# Reading an antibody interface on a DUF4258 protein

The starting design is an antibody Fv modelled against a DUF4258 domain-containing protein from Gemmataceae, with both its VH and VL domains meeting the target. Every structure and binding outcome here is computed, not measured.

Target sequence: MAQFLWIDWNQAKLAMHHLSTDEVEFAWEHRRDVAEWDEPEPGVESYGRVPNGRWVKIIWRHNGLGDEDLVFVITAYHVPVPPGRINH

Starting design: VH: EVQLVQSGAEVKKPGSSVKVSCKASGGFSRLDDINWVRQAPGQGLEWMGGIMLVEDTTNYAQKFQGRVTITADESTSTAYMELSSLRSEDTAVYFCARDRGDPRAVLDIWGQGTMVTVSS VL: QSVLTQPPSASGTPGLRVTISCSGSSSKTGRRLINWYQHLPGTAPKLLIHSNGNRASGVPDRFSGSKSGTSASLAISGLQSEDEADYYCAAFDSSIVGYVFGGGTKLTVL

Co-folded model of the target and the binder:
């Protein structure tokens, strides 16, 4: 089970989109990764369903600060359908 | 190595508008937030608003809501801040600053500042 | 919106230590990260400290930051004349989805 880094910055971003941290953690744990990049800063684009079945897009990265490998969610928001095929 | 380079100083009359540009020499990341902060003479730093590039969304300080518009052009790696209905109290140095969308939650690189003078 | 309170001025003697305080009105959770900026008028502000106590790249180790409860502190040891500047604490404020700055502290080196 992954551990998440929540600070005022990213919690506010979720609240703008009417998402809770619990909903985003759930969607993240059941996610499919669509894109990953290292430059100029690392990031992952993923899609998952929140408990009510709605799709969310999650932009996140591994936290490289400190001794723990935490999941840092940059933003997340509802989407109608994820883009095409994943992992093809 | 990234530098934020802003447009030059401007002198404006009350009631007019100003549009300040901020170009990233090494380009913007999709995860960058670009923020605008001003400093009036003898005053401290004041956040005005910002744009989140990954979502193309903006947030403005309540004080400036309705008068400020922040935009970005990915093709030129340039962000803009437009302030309308200028008053003498809008005389200030205007800075753009970058938030990398990382756990530091900071403005890590700042532009050199643009002096805007509003006088009759 | 949140308020970050700093003394308007501070002074210190070369070679000695000075501290600048920053107190907030809000979070008891410790989730608010306090950052510190150095600003020499006529130049761009420069990030000194992020995440309460971590020095930004290229910042001398005589600068340090700490946080206890709702209060944060910037300390400058081995004070040098070049440290004479304005210092701002700042934080991301979730209620406005943006940044707030303290009022700034003008540091004089005597």

Numbering runs sequentially along each chain. Antibody residues carry VH or VL, and all others belong to the target.

VL Phe92, VL Val97 and VH Ala105 cover a helical stretch from Asp8 to Met16, where VH Asp99 hydrogen-bonds to Trp9 and VH Asp33 pairs with Lys13. VH Leu31, VH Val54 and VH Pro103 lie against hydrophobic strand residues. VH Glu55 hydrogen-bonds to His17 and Thr75, while VH Arg30 and VH Arg100 form salt bridges with Glu45 and Glu41.

Each round mutates the template, the best design so far, and is judged against it.

## 1. What do VH Asn59 to Trp and VH Arg100 to His do?

Predicted binding is sharply reduced. VH Asn59 in CDR-H2 only grazed Met16, while VH Arg100 in CDR-H3 paired with Glu41. Histidine is shorter and mostly neutral, and tryptophan needs far more room. Either could be responsible, and the variant cannot be placed reliably.

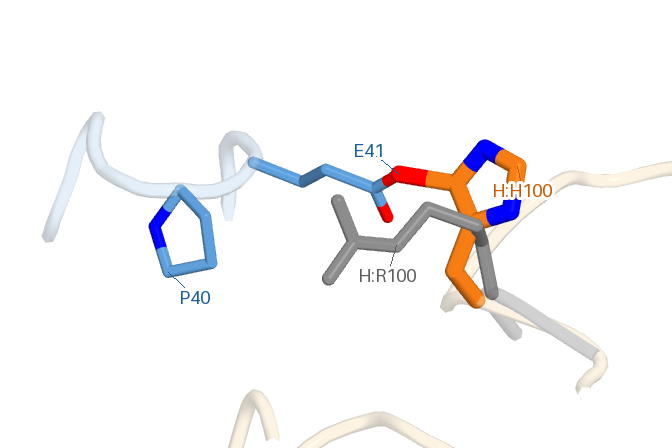
VH Arg100 to His near Pro40 and Glu41, with the old side chain gray, the new one orange and target residues blue. Only one of the repeated predictions is pictured each time, with dashes for its possible hydrogen bonds; the discussion ignores those that don't recur across predictions.

## 2. How do VH Asn59 to Phe and VL Phe92 to Glu fare?

This variant is expected to be a much weaker binder, and its position on the target is uncertain. VL Phe92 in CDR-L3 lay against Asp8 and Trp9, so glutamate would replace an aromatic contact with an acid beside an acid. The new ring at VH 59 may also contribute.

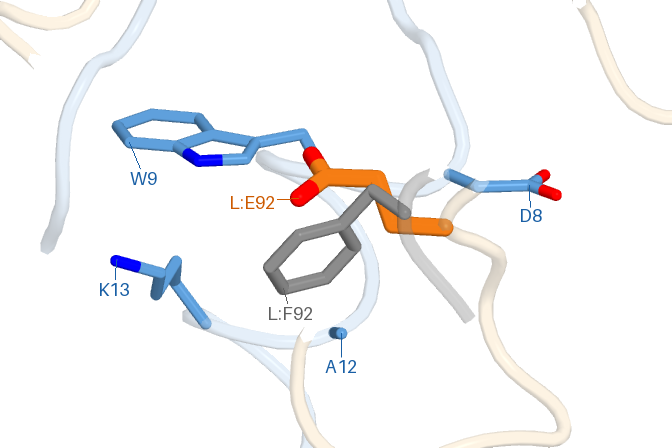
VL Phe92 to Glu, laid onto the earlier pose, with Asp8, Trp9, Ala12 and Lys13.

## 3. What about VH Arg30 to Leu with VL Phe92 to Tyr?

Predicted binding is reduced, and no dependable pose emerges. VH Arg30 in CDR-H1 rested on Trp37 and paired with Glu45, a salt bridge leucine cannot make. Tyrosine keeps the ring at VL 92 and adds a hydroxyl, but this pair cannot separate the two effects.

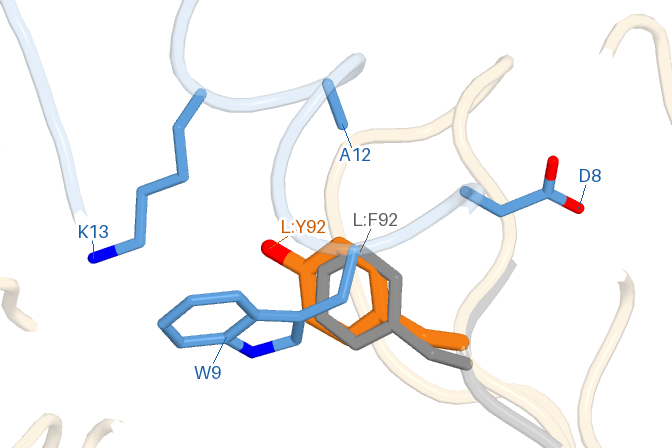
VL Phe92 to Tyr beside Asp8, Trp9, Ala12 and Lys13.

## 4. And VH Phe28 to Trp with VL Phe92 to Tyr?

Predicted binding is improved, and both mutations enter the template. VL Tyr92 keeps the Trp9 contact, trades Asp8 for Ala12 and hydrogen-bonds to Lys13. In CDR-H1, VH Trp28 brushes Pro40, where phenylalanine had no steady contact. Neither earns sole credit, but tyrosine's acceptability here casts suspicion on VH Leu30 in round 3.

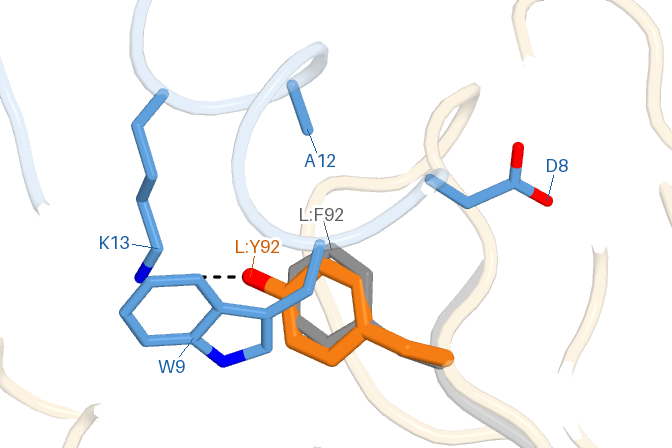
VL Phe92 to Tyr among Asp8, Trp9, Ala12 and Lys13.

## 5. What happens with VH Glu55 to Thr?

A weaker binder is expected. The CDR-H2 glutamate hydrogen-bonded to His17 and Thr75 and lay against His17 and Tyr77. Threonine, probably too short to span the site, keeps only Tyr77. New contacts from VH Met52 to Met16 and from the VH Gly101 backbone to Arg61 do not compensate.

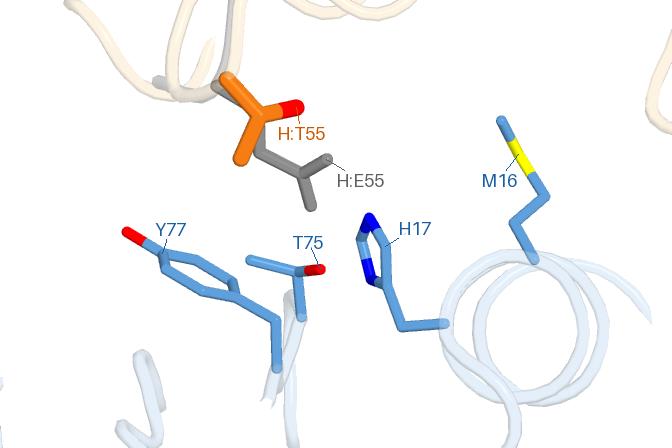
VH Glu55 to Thr with Met16, His17, Thr75 and Tyr77.

## 6. How does VL Thr29 to Val turn out?

Predicted binding is greatly reduced, leaving no trustworthy pose. This CDR-L1 threonine only skimmed Asp8 and Gln11, too little to explain the drop. Valine has a similar shape, so the missing hydroxyl may have supported the loop.

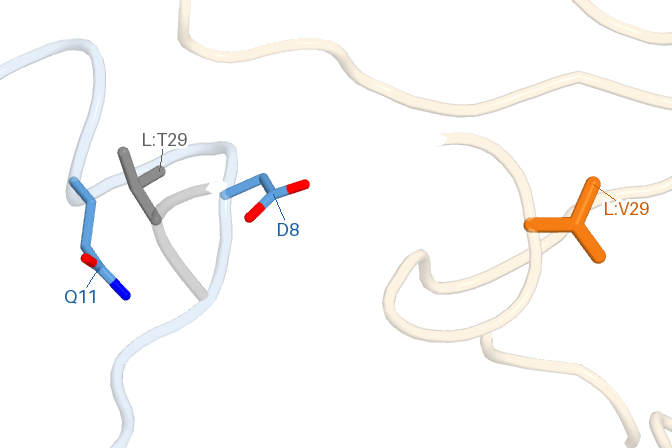
VL Thr29 to Val, laid onto the earlier pose, near Asp8 and Gln11.

## 7. What does VH Glu55 to Lys do?

It is expected to be a weaker binder. Lysine still touches Tyr77 but loses the hydrogen bonds to His17 and Thr75, and VL Ser94 slips off Ala12. Length alone seems insufficient, since lysine's charged amine cannot accept hydrogen bonds as a carboxylate does.

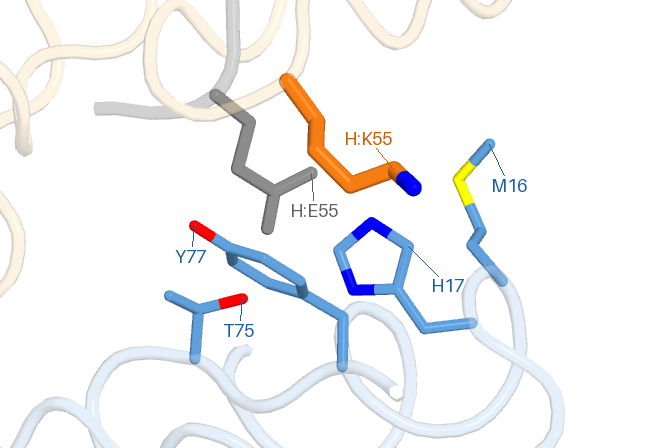
VH Glu55 to Lys with Met16, His17, Thr75 and Tyr77.

## 8. What does VL Ser94 to Lys do?

Predicted binding is greatly improved, and the lysine joins the template. Serine at this CDR-L3 position touched only Ala12. Lysine lies along Asp8, Gln11 and Ala12 and hydrogen-bonds to Gln11, while the VL Arg31 backbone gains a hydrogen bond to Asp8. A long chain with a positive tip plausibly suits this polar, acidic end of the helix.

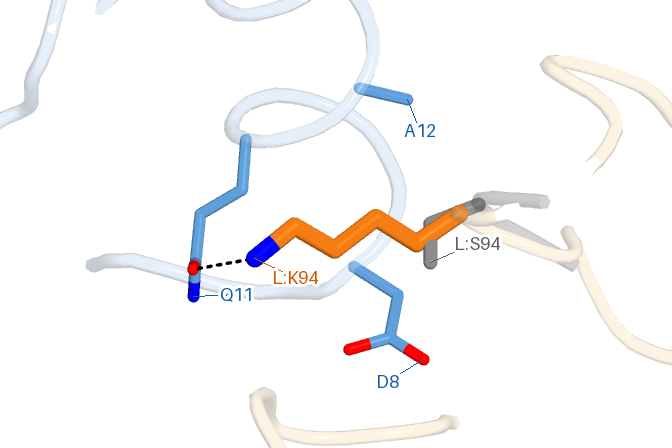
VL Ser94 to Lys beside Asp8, Gln11 and Ala12.

## 9. How do VH Thr57 to Val and VL Arg32 to Lys fare?

The pair gives a much weaker predicted binder. VH Val57 in CDR-H2 sits more firmly on Met16, and VL Lys32 in CDR-L1 preserves arginine's salt bridge to Asp8. Elsewhere, new contacts form, but VH Arg30 leaves Trp37, VH Glu55 leaves Tyr77 and VL Ser27 loses its hydrogen bond to Asp8. The local contacts do not explain the decline, and neither mutation can be singled out.

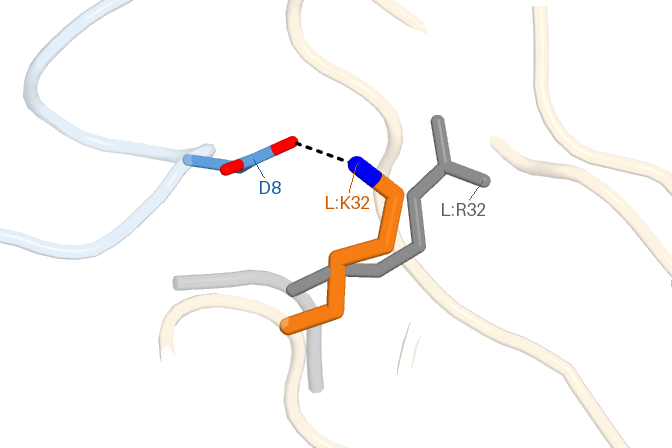
VL Arg32 to Lys next to Asp8.

## 10. What comes of VH Arg100 to Pro?

Predicted binding is strongly reduced. Arginine lay against Glu41, whereas proline merely approaches Arg61, and the salt bridge between VL Arg32 and Asp8 also disappears. Losing a long positive side chain near Glu41 would fit round 1 too, though proline may also distort CDR-H3.

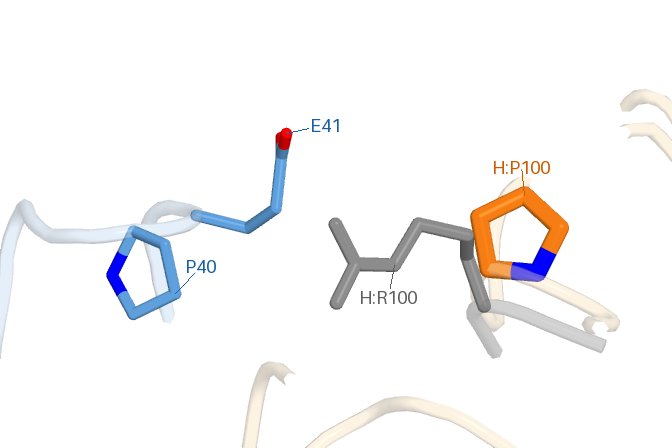
VH Arg100 to Pro with Pro40 and Glu41.

## 11. What about VL Arg31 to Tyr with VL Leu33 to Tyr?

This design is expected to be a far weaker binder. VL Tyr33 touches Ile7 as leucine did, but VL Tyr31 gives up arginine's Ile7 contact and backbone hydrogen bonds to Asp8. VL Ser27 and VL Arg32 also lose their bonds to Asp8, suggesting that the two rings together unsettle CDR-L1.

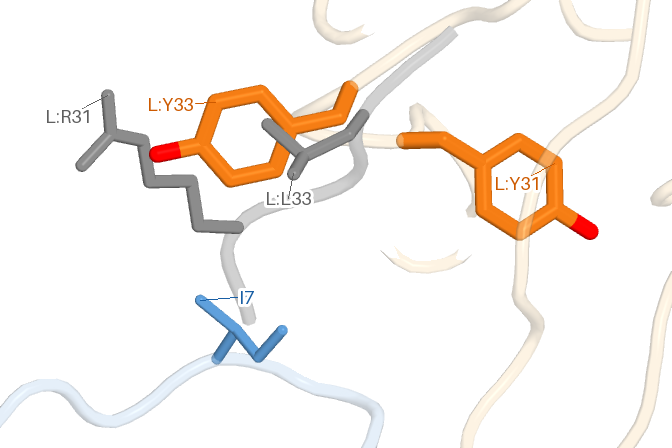
VL Arg31 to Tyr and VL Leu33 to Tyr near Ile7, with the old binder laid onto the new pose.

## 12. How does VH Pro103 to Trp turn out?

Predicted binding is much reduced. The CDR-H3 proline nestled against Leu5, Arg61, Leu65 and Phe72. Tryptophan keeps these except Arg61 and adds a hydrogen bond to Asn63, so contacts alone do not account for the loss. Proline's compact, rigid ring may hold the loop in shape.

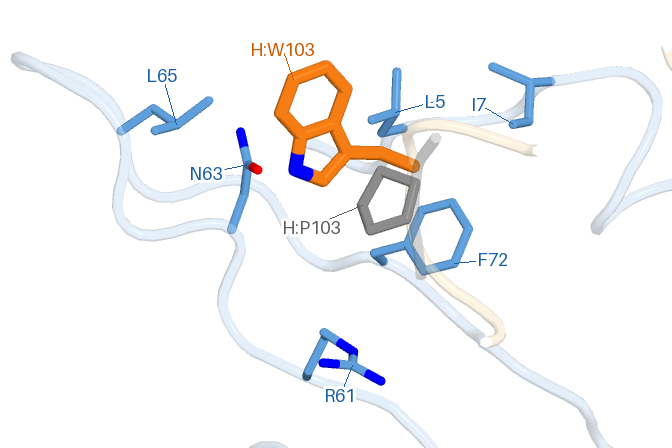
VH Pro103 to Trp among Leu5, Ile7, Arg61, Asn63, Leu65 and Phe72.

## 13. What happens with VH Glu55 to Asp?

A much weaker binder is predicted. Aspartate keeps the His17 hydrogen bond and Tyr77 contact but misses Thr75, and VL Arg31 loses a backbone bond to Asp8. With threonine and lysine, this suggests the site needs both glutamate's reach and its carboxylate. Why aspartate fares worst is unclear.

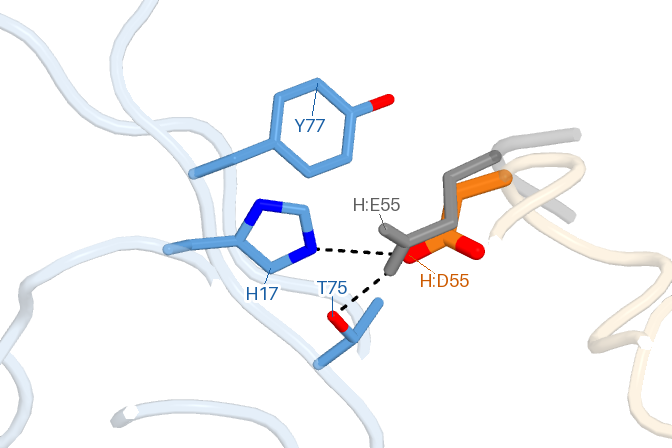
VH Glu55 to Asp with His17, Thr75 and Tyr77.

## 14. What do VH Asp32 to Tyr and VH Val106 to Ala do?

The result is expected to be a stronger binder and becomes the template. In CDR-H1, VH Tyr32 rests on Glu41, where aspartate had no steady contact, while VH 106 in CDR-H3 stays off the target. VH Leu31, VH Met52 and VH Val54 gain packing on Glu41, Met16 and Ile59 respectively. VH Arg100 loses its packing on Glu41, and VL Tyr92 its Lys13 hydrogen bond. Replacing an acid near Glu41 plausibly helps, though the alanine could act indirectly.

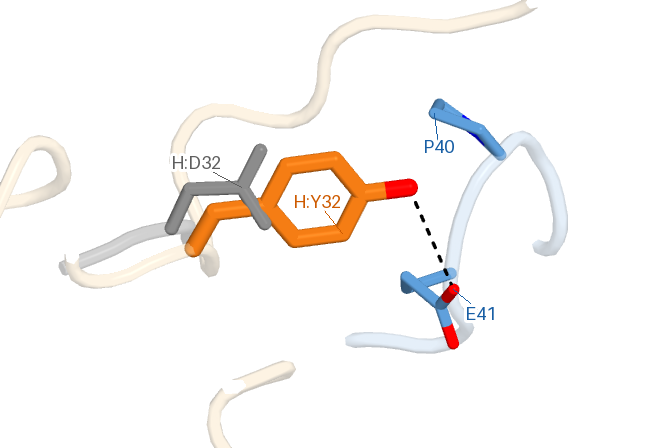
VH Asp32 to Tyr beside Pro40 and Glu41.

## 15. How does VH Ala105 to Met fare?

Predicted binding is markedly reduced. The CDR-H3 alanine touched Trp9, and methionine extends to Ile7 and Asp8 as well. However, VH Asp99 stops packing on Trp9 and VH Thr57 leaves Met16, so the extra bulk may push its neighbours out of place.

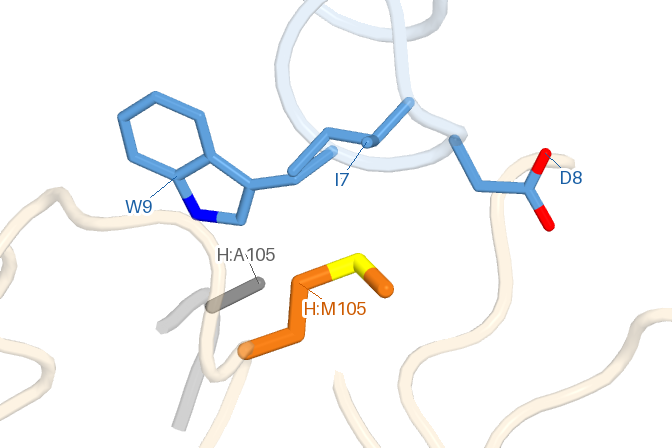
VH Ala105 to Met with Ile7, Asp8 and Trp9.

## 16. What about VH Pro103 to Gly with VL Tyr92 to Phe?

Predicted binding is reduced. Glycine only skims Leu5, Asn63, Leu65 and Phe72, which proline covered, and probably loosens the loop. VL Phe92 keeps Trp9 and Ala12 but exchanges Lys13 for Asp8, and CDR-H2 loses packing on Ile59, His17 and Tyr77. A preference for proline would fit round 12, but either mutation may contribute.

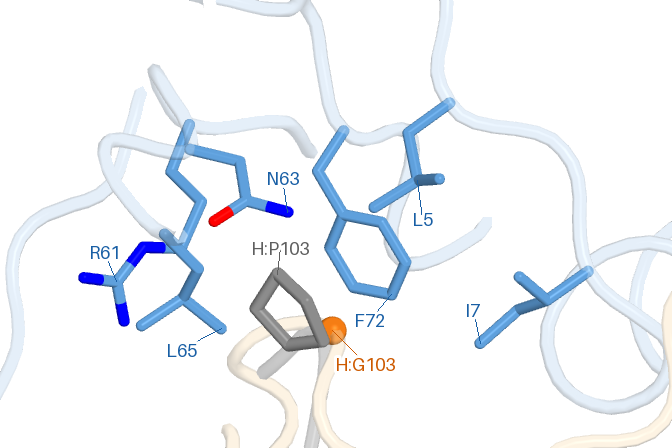
VH Pro103 to Gly among Leu5, Ile7, Arg61, Asn63, Leu65 and Phe72.

## 17. What comes of VH Asp99 to Leu with VH Gly101 to Val?

These CDR-H3 mutations give a far weaker predicted binder with no reliable placement. Leucine cannot make aspartate's hydrogen bond to Trp9. Glycine sat close to Trp9, Arg61, Phe72 and Ile74, where a branched side chain may not fit. Their effects cannot be separated.

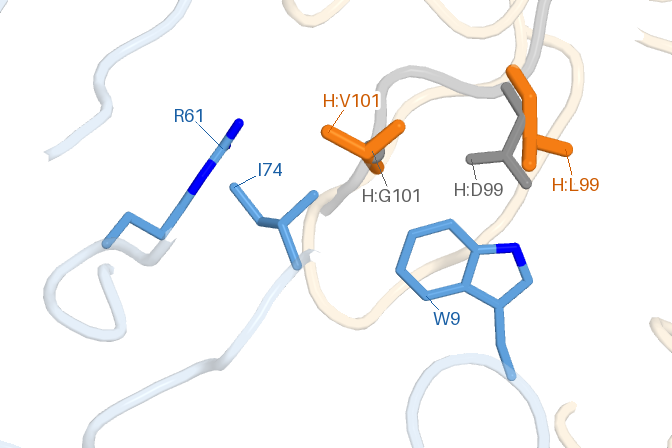
VH Asp99 to Leu and VH Gly101 to Val near Trp9, Arg61 and Ile74.

## 18. How do VH Arg98 to Tyr and VL Val97 to Gln turn out?

Predicted binding is substantially reduced. In CDR-L3, valine covered Ala12 and Met16, whereas polar glutamine keeps only Met16. VH 98 has no steady target contact either way, but may support CDR-H3. VH Glu55 also shifts toward Lys13, losing its His17 hydrogen bond and Tyr77 contact. Either mutation could be the cause.

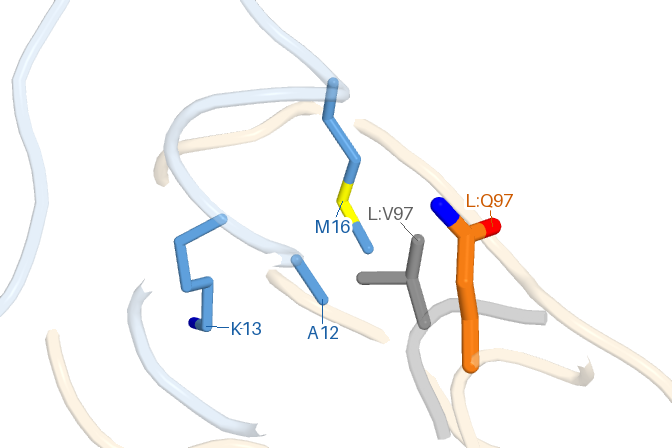
VL Val97 to Gln with Ala12, Lys13 and Met16.

## What the target wants from a binder

The best design comes from round 14 and carries VH Trp28, VH Tyr32, VH Ala106, VL Tyr92 and VL Lys94. Its modelled interface is confident, and it is expected to be a much stronger binder than the start.

Final design: VH: EVQLVQSGAEVKKPGSSVKVSCKASGGWSRLYDINWVRQAPGQGLEWMGGIMLVEDTTNYAQKFQGRVTITADESTSTAYMELSSLRSEDTAVYFCARDRGDPRAALDIWGQGTMVTVSS VL: QSVLTQPPSASGTPGLRVTISCSGSSSKTGRRLINWYQHLPGTAPKLLIHSNGNRASGVPDRFSGSKSGTSASLAISGLQSEDEADYYCAAYDKSIVGYVFGGGTKLTVL

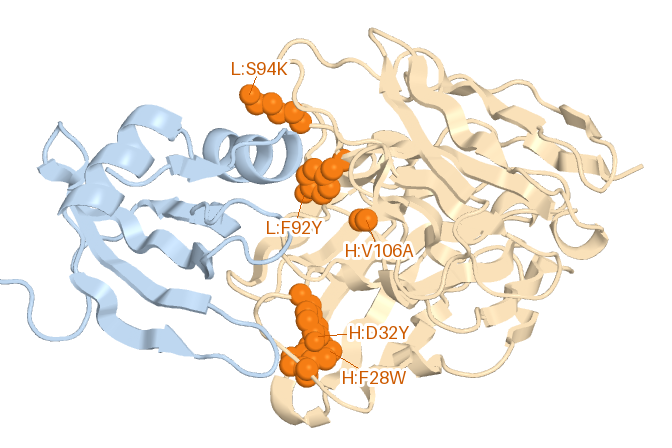
The final complex, with the target pale blue, the binder pale orange and side chains that differ from the start as orange spheres.

Along the helix, the predictions favor lysine at VL 94 against Asp8, Gln11 and Ala12, the clearest single gain. They also favor a small residue at VH 105 and, on evidence from paired mutations, an aromatic at VL 92, aspartate at VH 99 and a compact hydrophobe at VL 97. CDR-L1 appears best left intact around Ile7 and Asp8, including VL Thr29.

Across the strands and loops, they favor glutamate at VH 55 for His17 and Thr75, and proline at VH 103 against Leu5, Leu65 and Phe72. Near Glu41, they prefer arginine at VH 100 and, more tentatively, tyrosine at VH 32.

The predictions argue against adding bulk at VH 103 or VH 105, and probably against rings at VH 59 or an acid at VL 92. Even conservative swaps need caution where they shorten a side chain's reach or remove a hydroxyl.